# Design review: an antibody Fv against a cupin type-2 domain protein

The target was a cupin type-2 domain-containing protein, and the sequence used may represent one domain of it.

Target sequence: MRSDTVRVDQRAVAREWGARGFSCDLWVDPPGQVWEDYRHATDELVMPVEGGLELEFGGRCVRPEPGEEILIPAGVSHTVRNIGGTSVKWLYGYSR

Starting Fv: VH: EVQLVESGGGLVRPGRSLRLSCTVSGFTSSDYLMSWVRQAPGKGLEWISFIINFRGQITKEYAASVKGRFTISRDDSKNIAYLQMNSLKTEDTAVYYCTRRTNFFDEDDQFPFLDVWGQGTTVTVSS VL: DIQMTQSPSSLSASVGDRVTITCRTSQDIENFLAWYQQKPGKAPKLLIFDASKLETGVPSRFSGSGSGTVFTLTISSLQPEDFAAYYCQQLFDYRLTFGQGTRLEIK

Predicted structure:
């Protein structure tokens, strides 16, 4: 392994989120992709798997490390950005 | 079985409109990215549009050659995807394929590709 | 848009020949590349995904390699049924562009 970065086991995350009542889906974005002003009726979990992701919501701007889970509360408008120079792989899920 | 069947092609004059349908069976179209690819006579493949439900919102994209003239849509209750083609030009003459893109997976298949194709429907735009 | 350039545009070869088709991209697309085969009058069929992985049911004489901006499709021992057009496609960004195609004719 070339770094101390935690490897994300996507299937394990999906099982953990499922046990908490959340879905889990994978997405991959090219450099510079921005998903502006999304809003959901339920809580959303987001976790980068690989690459640099930025989340902006609730007056905050955060850059989670791969494997770091972020909760976006229901009704909160949010923006997701690929801030890296490569593709970004990330998980998202919604409460049921 | 998984199947896509295109319909609605035909001969039309320039400037007119035509709507293509893609009837989906064997899977739920709203669970996948659905796409239209066309091929002009004797020419290569050209991707022209997709529609996907992404994080609870419908996202659509178009090739520059058709943006502003074509509209992709989906009727989830009927499991049908559509391509509304307005202001048709002679260069829109092609076989039109409906395709399904695979979803991302958490194993070695993390990148998508177009895994299911219909047989195509022919659109001819001429005077 | 990401430009995809295939070479050669056409070629003729004999049964048993080794054939290589190249796809060059206008920017780094990592390994987000697929190869398709299309026979006359038919829809394209997937051969290779992730630049190098064979789709189920594709003969092992087909192989893909490359990453970044240069990719190759190789047929190690050409068969008569391999007469077709071949296309590369990038799936790196959302504007899923194809190469212009390569026509392979069997002598």
């Amino acid at each position: 392994m070339r770094s101390d970065t935690v490897r994300v086991d996507q299937r394990a995350v999906a099982r953990e989120w499922g046990a908490r009542g959340f879905s889990c889906d994978l997405w991959v974005d090219p450099p510079g992709q921005v998903w502006e002003d999304y809003r959901h009726a339920t809580d959303e979990l987001v976790m980068p798997v690989e690459g640099g992701l930025e989340l902006e919501f609730g007056g905050r701007c955060v850059r989670p490390e791969p494997g770091e889970e972020i909760l976006i509360p229901a009704g909160v408008s949010h923006t997701v950005r690929n801030i890296g120079g490569t593709s970004v792989k990330w998980l998202y899920g919604y409460s049921r | 079985e998984v199947q896509l069947v295109e319909s609605g092609g035909g001969l039309v004059r320039p400037g007119r409109s035509l709507r293509l349908s893609c009837t989906v069976s064997g899977f739920t179209s709203s669970d996948y990215l659905m796409s239209w690819v066309r091929q002009a006579p004797g020419k290569g493949l050209e991707w022209i549009s997709f529609i996907i439900n992404f994080r609870g919102q419908i996202t659509k994209e178009y090739a520059a050659s058709v943006k502003g003239r074509f509209t992709i849509s989906r009727d989830d209750s009927k499991n049908i995807a559509y391509l509304q083609m307005n202001s048709l030009k002679t260069e829109d003459t092609a076989v039109y394929y409906c395709t399904r893109r695979t979803n991302f997976f958490d194993e070695d298949d993390q990148f998508p590709f177009l895994d299911v194709w219909g047989q195509g429907t022919t659109v001819t735009v001429s005077s | 848009d990401i430009q995809m350039t295939q070479s050669p545009s056409s070629l003729s070869a004999s049964v048993g020949d080794r054939v290589t088709i190249t796809c060059r991209t206008s920017q780094d697309i990592e390994n987000f590349l697929a190869w398709y085969q299309q026979k006359p009058g038919k829809a394209p069929k997937l051969l290779i995904f992730d630049a190098s992985k064979l789709e189920t049911g594709v003969p092992s004489r087909f192989s893909g390699s490359g990453s970044g901006t240069v990719f190759t499709l190789t047929i190690s021992s050409l068969q008569p049924e391999d007469f077709a057009a071949y296309y590369c496609q990038q799936l790196f960004d959302y504007r899923l562009t194809f190469g212009q195609g390569t026509r392979l004719e069997i002598k």

The site comprised strands and adjoining loops rich in aromatic residues, including W27, W35, Y38, W90 and Y92. Target residues carry no prefix, while binder residues carry H: or L: and are numbered sequentially along the heavy or light chain.

Initially, H:F54 and H:R55 of CDR-H2 lay against these aromatics, with H:R55 salt-bridged to E44. CDR-H3 reached Q10, R11 and the L26–V28 strand, while the light chain covered residues around P30 and S87.

All contacts and outcomes here derive from evaluating the interfaces of computed structures, and none was measured. Each step made replacements in the incumbent, the best design up to that point, and was compared with it.

## Step 1: H:S30D, H:T102V and H:P112S

These replacements gave a predicted gain and were carried forward. None of the old residues touched the target consistently, and of the new ones only H:S112 grazed L26. The pose shifted, however: H:D31 gained a hydrogen bond to Y92 and H:Q57 one to the E36 backbone, while H:R55 left Y94. The benefit may therefore have been indirect.

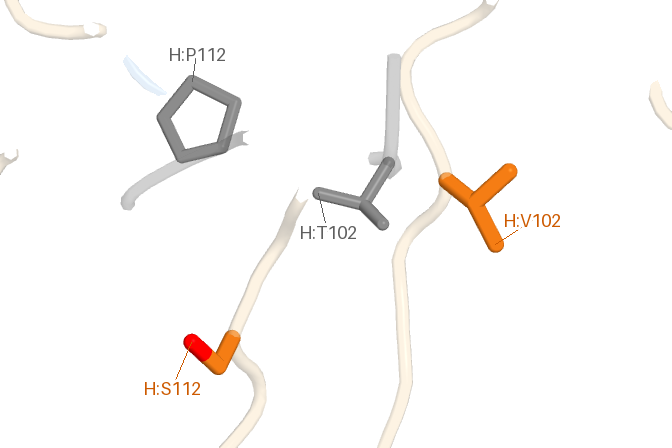
H:P112S and H:T102V, with the old binder laid onto the new pose, old side chains gray, new ones orange, and no target residue (blue elsewhere) near enough to draw. Dashes in these pictures mark polar contacts in a single prediction; the text goes by what most predictions agree on, which may be fewer bonds.

## Step 2: H:F54Y and L:E30D

The pair was predicted to impair binding severely. Tyrosine at H:54 hydrogen-bonded to W35 but lost phenylalanine's packing against W90 and Y92. In CDR-L1, the shorter aspartate exchanged hydrogen bonds to S87 for a salt bridge with K89, and sat near the like-charged E50. Either change could have been responsible.

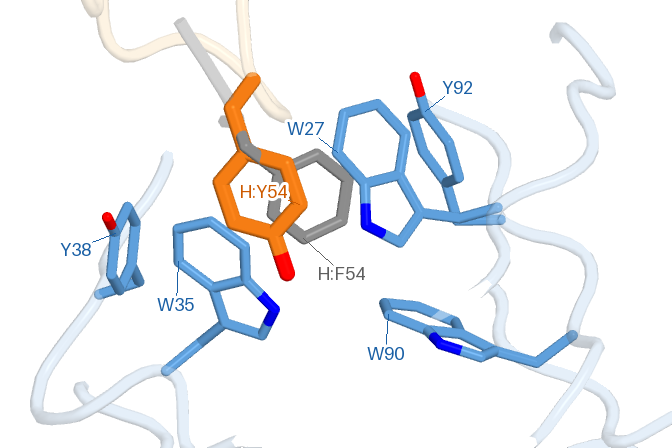
H:F54Y with W27, W35, Y38, W90 and Y92.

## Step 3: H:N103T and L:F32L

A predicted gain made this variant the incumbent. In CDR-H3, threonine kept the hydrogen bond to D25 and traded one to the L26 backbone for packing against L26, which suits its methyl group. Leucine at L:32 only brushed S87 and K89, where phenylalanine had packed against both and V28. H:Q110 also reached R7. Neither replacement could be credited alone.

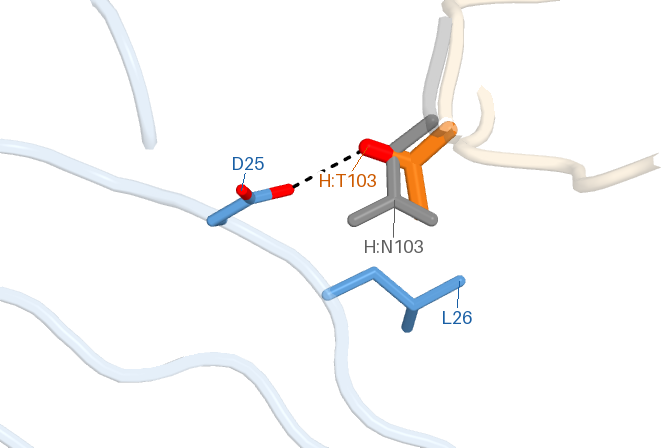
H:N103T with D25 and L26.

## Step 4: H:F105T and L:D93A

The result was a predicted loss. The H:F105 ring had rested against Q10 and R11 on the target's helix, whereas the smaller threonine scarcely reached R11. L:D93A removed only a marginal contact with P30, so the missing ring seemed the likelier cause.

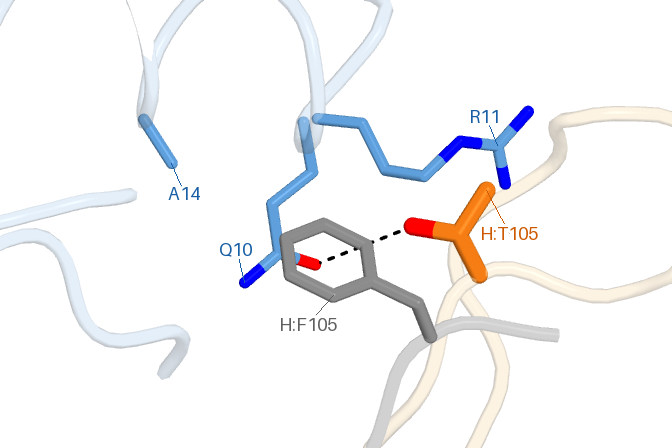
H:F105T with Q10, R11 and A14.

## Step 5: H:N53I, L:L91E and L:F92Y

Predicted binding was essentially unchanged, and the incumbent stayed. Old and new residues behaved alike: H:53 grazed W27, L:91 made no lasting contact, and either aromatic ring at L:92 lay against P31.

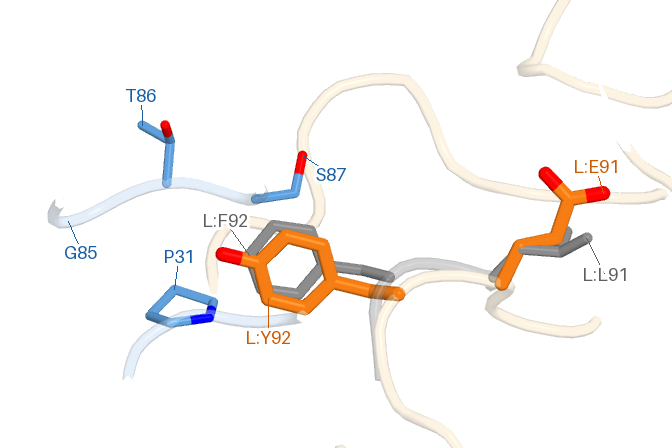
L:F92Y and L:L91E with P31, G85, T86 and S87.

## Step 6: H:F54K and H:D109G

These brought a large predicted loss. Lysine abandoned phenylalanine's contacts with W27, W35, W90 and Y92, pairing with D25 in a different pose. Glycine at H:109 lost aspartate's salt bridge, packing and backbone hydrogen bond with R11. Two separate anchors appeared to have gone together.

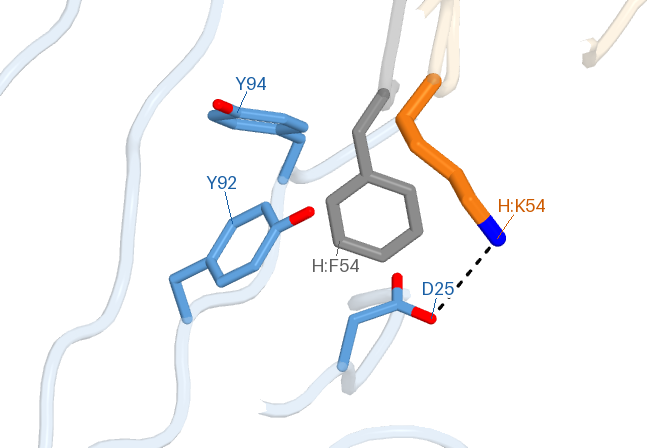
H:F54K with D25, Y92 and Y94, the old binder laid onto the new pose.

## Step 7: H:D109N and L:Y94N

Binding was predicted to be greatly impaired. H:N109 stayed against R11, with a hydrogen bond in place of the salt bridge. In CDR-L3, L:Y94 had hydrogen-bonded to W27, D29 and the V28 backbone while packing against P30, Q33 and W35. Asparagine kept none of this, probably for lack of reach.

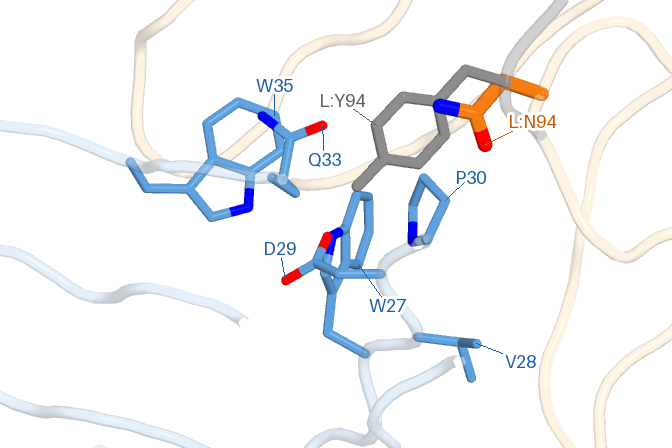
L:Y94N with W27, V28, D29, P30, Q33 and W35.

## Step 8: H:Y32T and H:Q57R

The prediction hardly moved, and neither replacement was kept. Arginine preserved glutamine's bond to the E36 backbone, added one to the D37 backbone, and lay against Y38 instead of W35. H:32 skimmed W27 before and after. The extra hydrogen bond brought no evident net benefit.

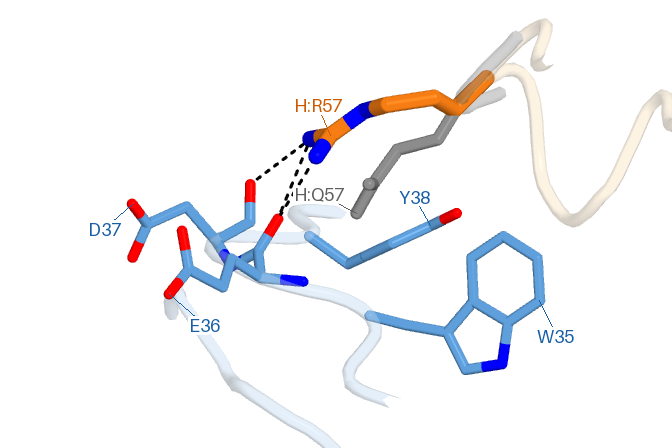
H:Q57R with W35, E36, D37 and Y38.

## Step 9: H:F105I and L:Y94N

A large predicted loss followed. Isoleucine retained the packing against R11 but not Q10. Asparagine at L:94 merely brushed P30 and Q33, without tyrosine's hydrogen bonds. Because step 7 shared this replacement, suspicion fell mainly on L:Y94N.

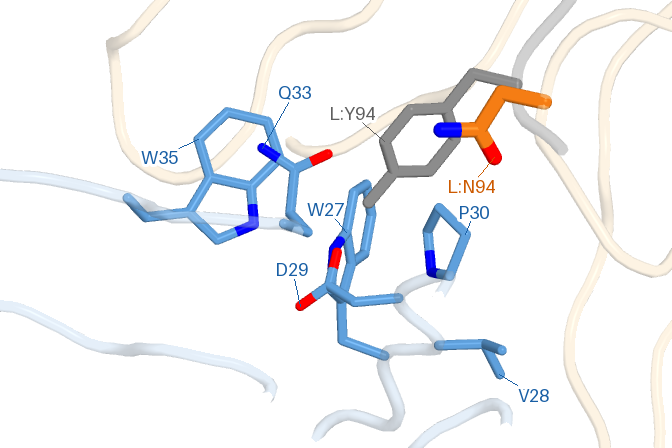
L:Y94N with the W27–P30 stretch, Q33 and W35.

## Step 10: H:F111L and L:Y94V

Together these were predicted to impair binding sharply. Leucine in CDR-H3 kept Q10 and L26 and added a backbone hydrogen bond to K89, but lost the ring's contacts with C24, D25 and L91. Valine at L:94 held no stable contact, suggesting that a small hydrophobic side chain could not stand in for tyrosine.

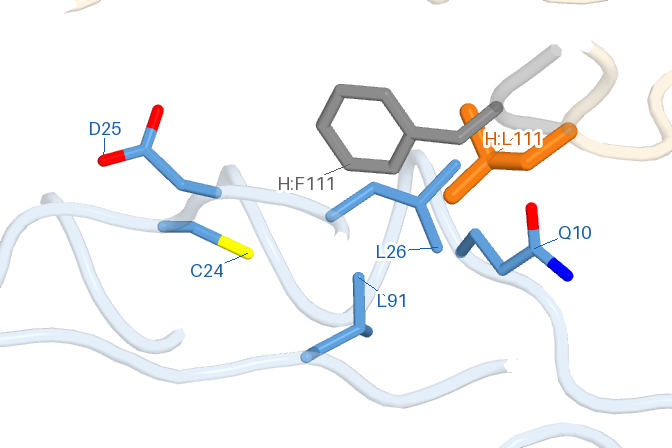
H:F111L with Q10, C24, D25, L26 and L91.

## Step 11: H:V102T, H:S112P and L:L32F

Restoring these starting residues produced a predicted loss. Phenylalanine packed more closely than leucine against S87 and K89, H:102 remained out of contact, and proline lost serine's faint touch on L26. Elsewhere, H:T103 lost its bond to D25 and H:D109 its packing against R11, possibly through a change in CDR-H3 shape.

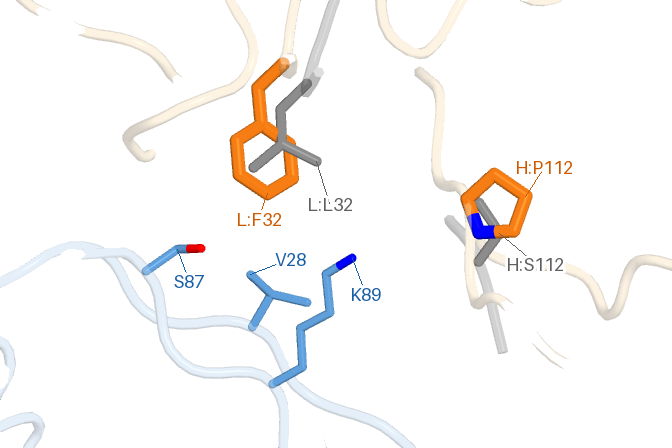
L:L32F and H:S112P with V28, S87 and K89.

## Step 12: H:S29N and H:G56A

The predicted loss was large, which the direct contacts did little to explain. Asparagine newly grazed D25, and alanine lost glycine's slight contact with Y38. Neighbouring H:Q57 lost its bond to the E36 backbone, so glycine may have allowed a CDR-H2 conformation that alanine disfavored.

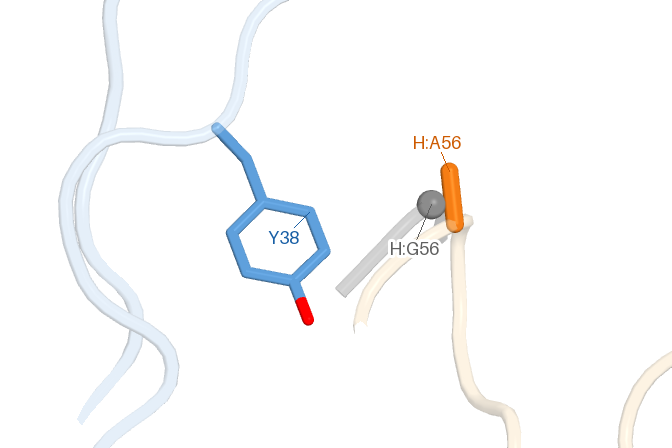
H:G56A with Y38.

## Step 13: H:F54K, L:L32E and L:Y94R

This combination was predicted to impair binding severely. The variant could not be placed reliably on the target, so its contacts were unknown. Exchanging two well-packed rings, H:F54 and L:Y94, for flexible charged side chains plausibly removed much of the hold around W27 and W35.

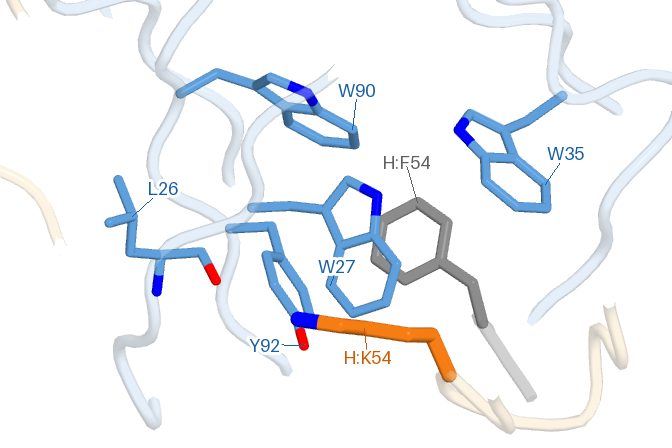
H:F54K with L26, W27, W35, W90 and Y92, the variant laid onto the earlier design's pose.

## Step 14: H:S29K, H:G56L and L:Y94V

These replacements led to a large predicted loss. H:29 remained out of contact, and in a shifted pose leucine met the target's H40 and Y94, where glycine had grazed Y38. Valine again lost all of L:Y94's interactions, and the new packing apparently did not compensate.

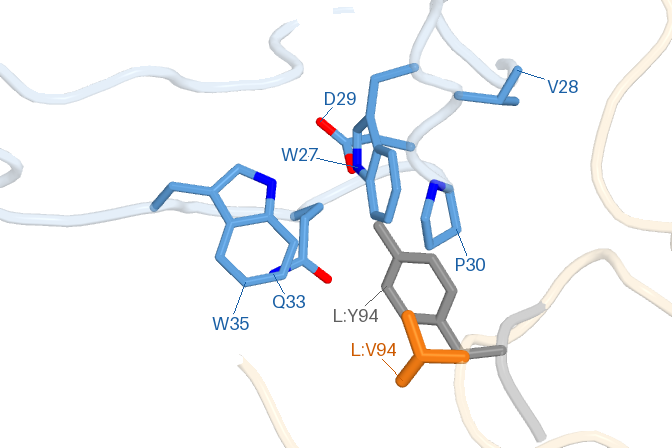
L:Y94V with W27, V28, D29, P30, Q33 and W35.

## Step 15: H:Y32K and H:F54W

Predicted binding stayed about level, leaving the incumbent in place. Where tyrosine had skimmed W27, lysine packed against it, formed a salt bridge with D25, and hydrogen-bonded to Y92 and the L26 backbone. Tryptophan kept W27, W90 and Y92, exchanging W35 for Y38. The larger ring seemed tolerated, although lysine's new contacts could have masked a cost.

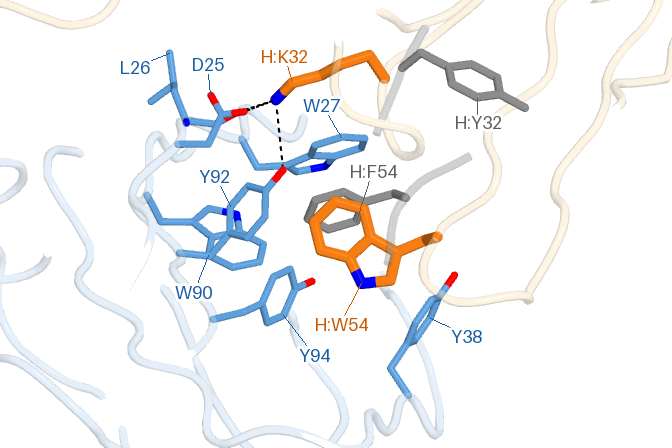
H:F54W and H:Y32K with D25, L26, W27, Y38, W90, Y92 and Y94.

## Step 16: H:I52E, H:F54R and H:R55Y

Reworking CDR-H2 this way caused a large predicted loss. Glutamate kept W27 but exchanged W35 for Y92, and arginine at H:54 left its aromatic partners for D25 and Y94. Tyrosine at H:55 moved to S23, Y94 and S95, forfeiting the E44 salt bridge and hydrogen bonds to Y38 and H78. The loop's chemistry apparently no longer matched its original patch.

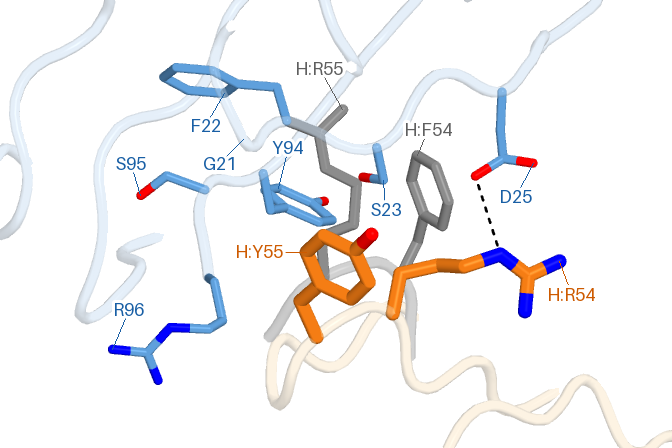
H:R55Y and H:F54R with S23, D25, Y94, S95 and nearby residues, the old binder laid onto the new pose.

## Step 17: L:F92W and L:Y94D

The two were predicted to impair binding heavily. Tryptophan kept the packing against P31 and added T86, but aspartate at L:94 made no lasting contact. The missing tyrosine was again the likeliest explanation, and an acid would be a poor partner for D29.

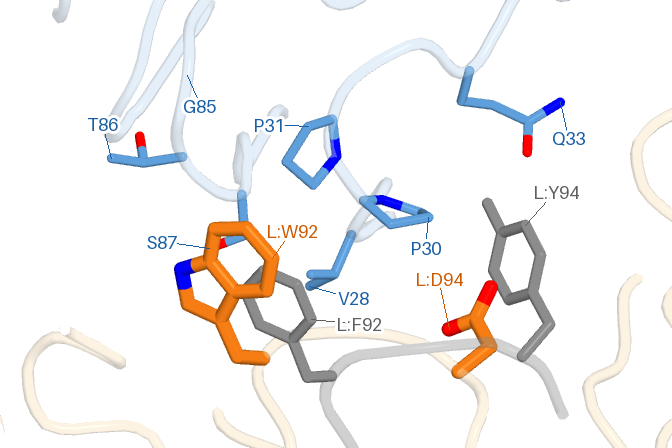
L:Y94D and L:F92W with V28, P30, P31, Q33 and the G85–S87 loop.

## Step 18: H:D115L and L:F92Y

This pair was predicted to improve binding and was carried forward. The contacts did not show why: neither residue at H:115 engaged the target, L:92 still lay against P31, and L:Y94 lost its hydrogen bond to W27. L:F92Y had appeared in the neutral step 5, which hinted at an indirect effect of H:D115L without isolating it.

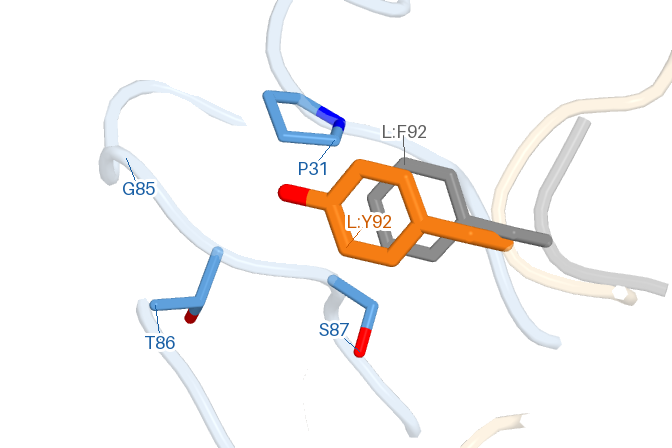
L:F92Y with P31, G85, T86 and S87.

## The final design

The step 18 variant was the best overall, with a confidently modelled interface and a large predicted gain over the start. It carried H:S30D, H:T102V, H:N103T, H:P112S, H:D115L, L:F32L and L:F92Y.

Final Fv: VH: EVQLVESGGGLVRPGRSLRLSCTVSGFTSDDYLMSWVRQAPGKGLEWISFIINFRGQITKEYAASVKGRFTISRDDSKNIAYLQMNSLKTEDTAVYYCTRRVTFFDEDDQFSFLLVWGQGTTVTVSS VL: DIQMTQSPSSLSASVGDRVTITCRTSQDIENLLAWYQQKPGKAPKLLIFDASKLETGVPSRFSGSGSGTVFTLTISSLQPEDFAAYYCQQLYDYRLTFGQGTRLEIK

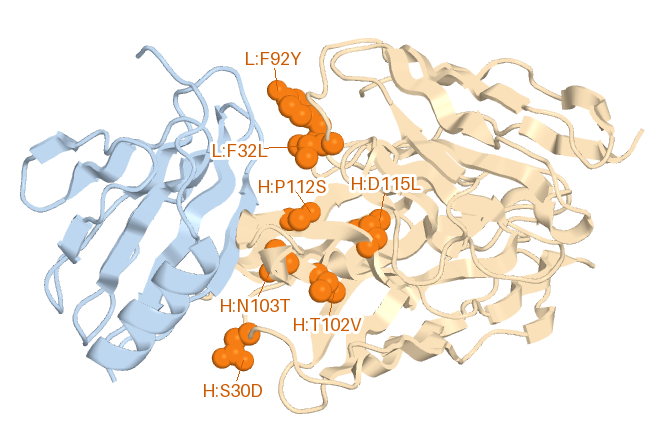
The whole final complex, with the target pale blue, the binder pale orange and side chains that differ from the start as orange spheres.

## What the target wants from a binder

The predictions favored tyrosine at L:94, bonding to D29 and packing against P30 and Q33, and a hydrophobic ring at H:54 among W27, W35, W90 and Y92. Phenylalanine served there and tryptophan appeared tolerable, but variants with tyrosine, lysine or arginine fared much worse. Alongside, the favored designs kept isoleucine at H:52, arginine at H:55 for E44, and glycine at H:56.

In CDR-H3, they kept phenylalanines at H:105 and H:111 around the helix and L26, with aspartate at H:109 pairing with R11. Glutamate at L:30 for S87 and an aromatic at L:92 for P31 completed the light chain's contribution.

The predictions argued against small or charged residues at L:94, shrinking the CDR-H3 rings, and adding a side chain at H:56. Predicted gains came with the main anchors intact and largely peripheral positions changed, while extra polar contacts did not reliably help. Because replacements always came in groups, each of these preferences remains an inference.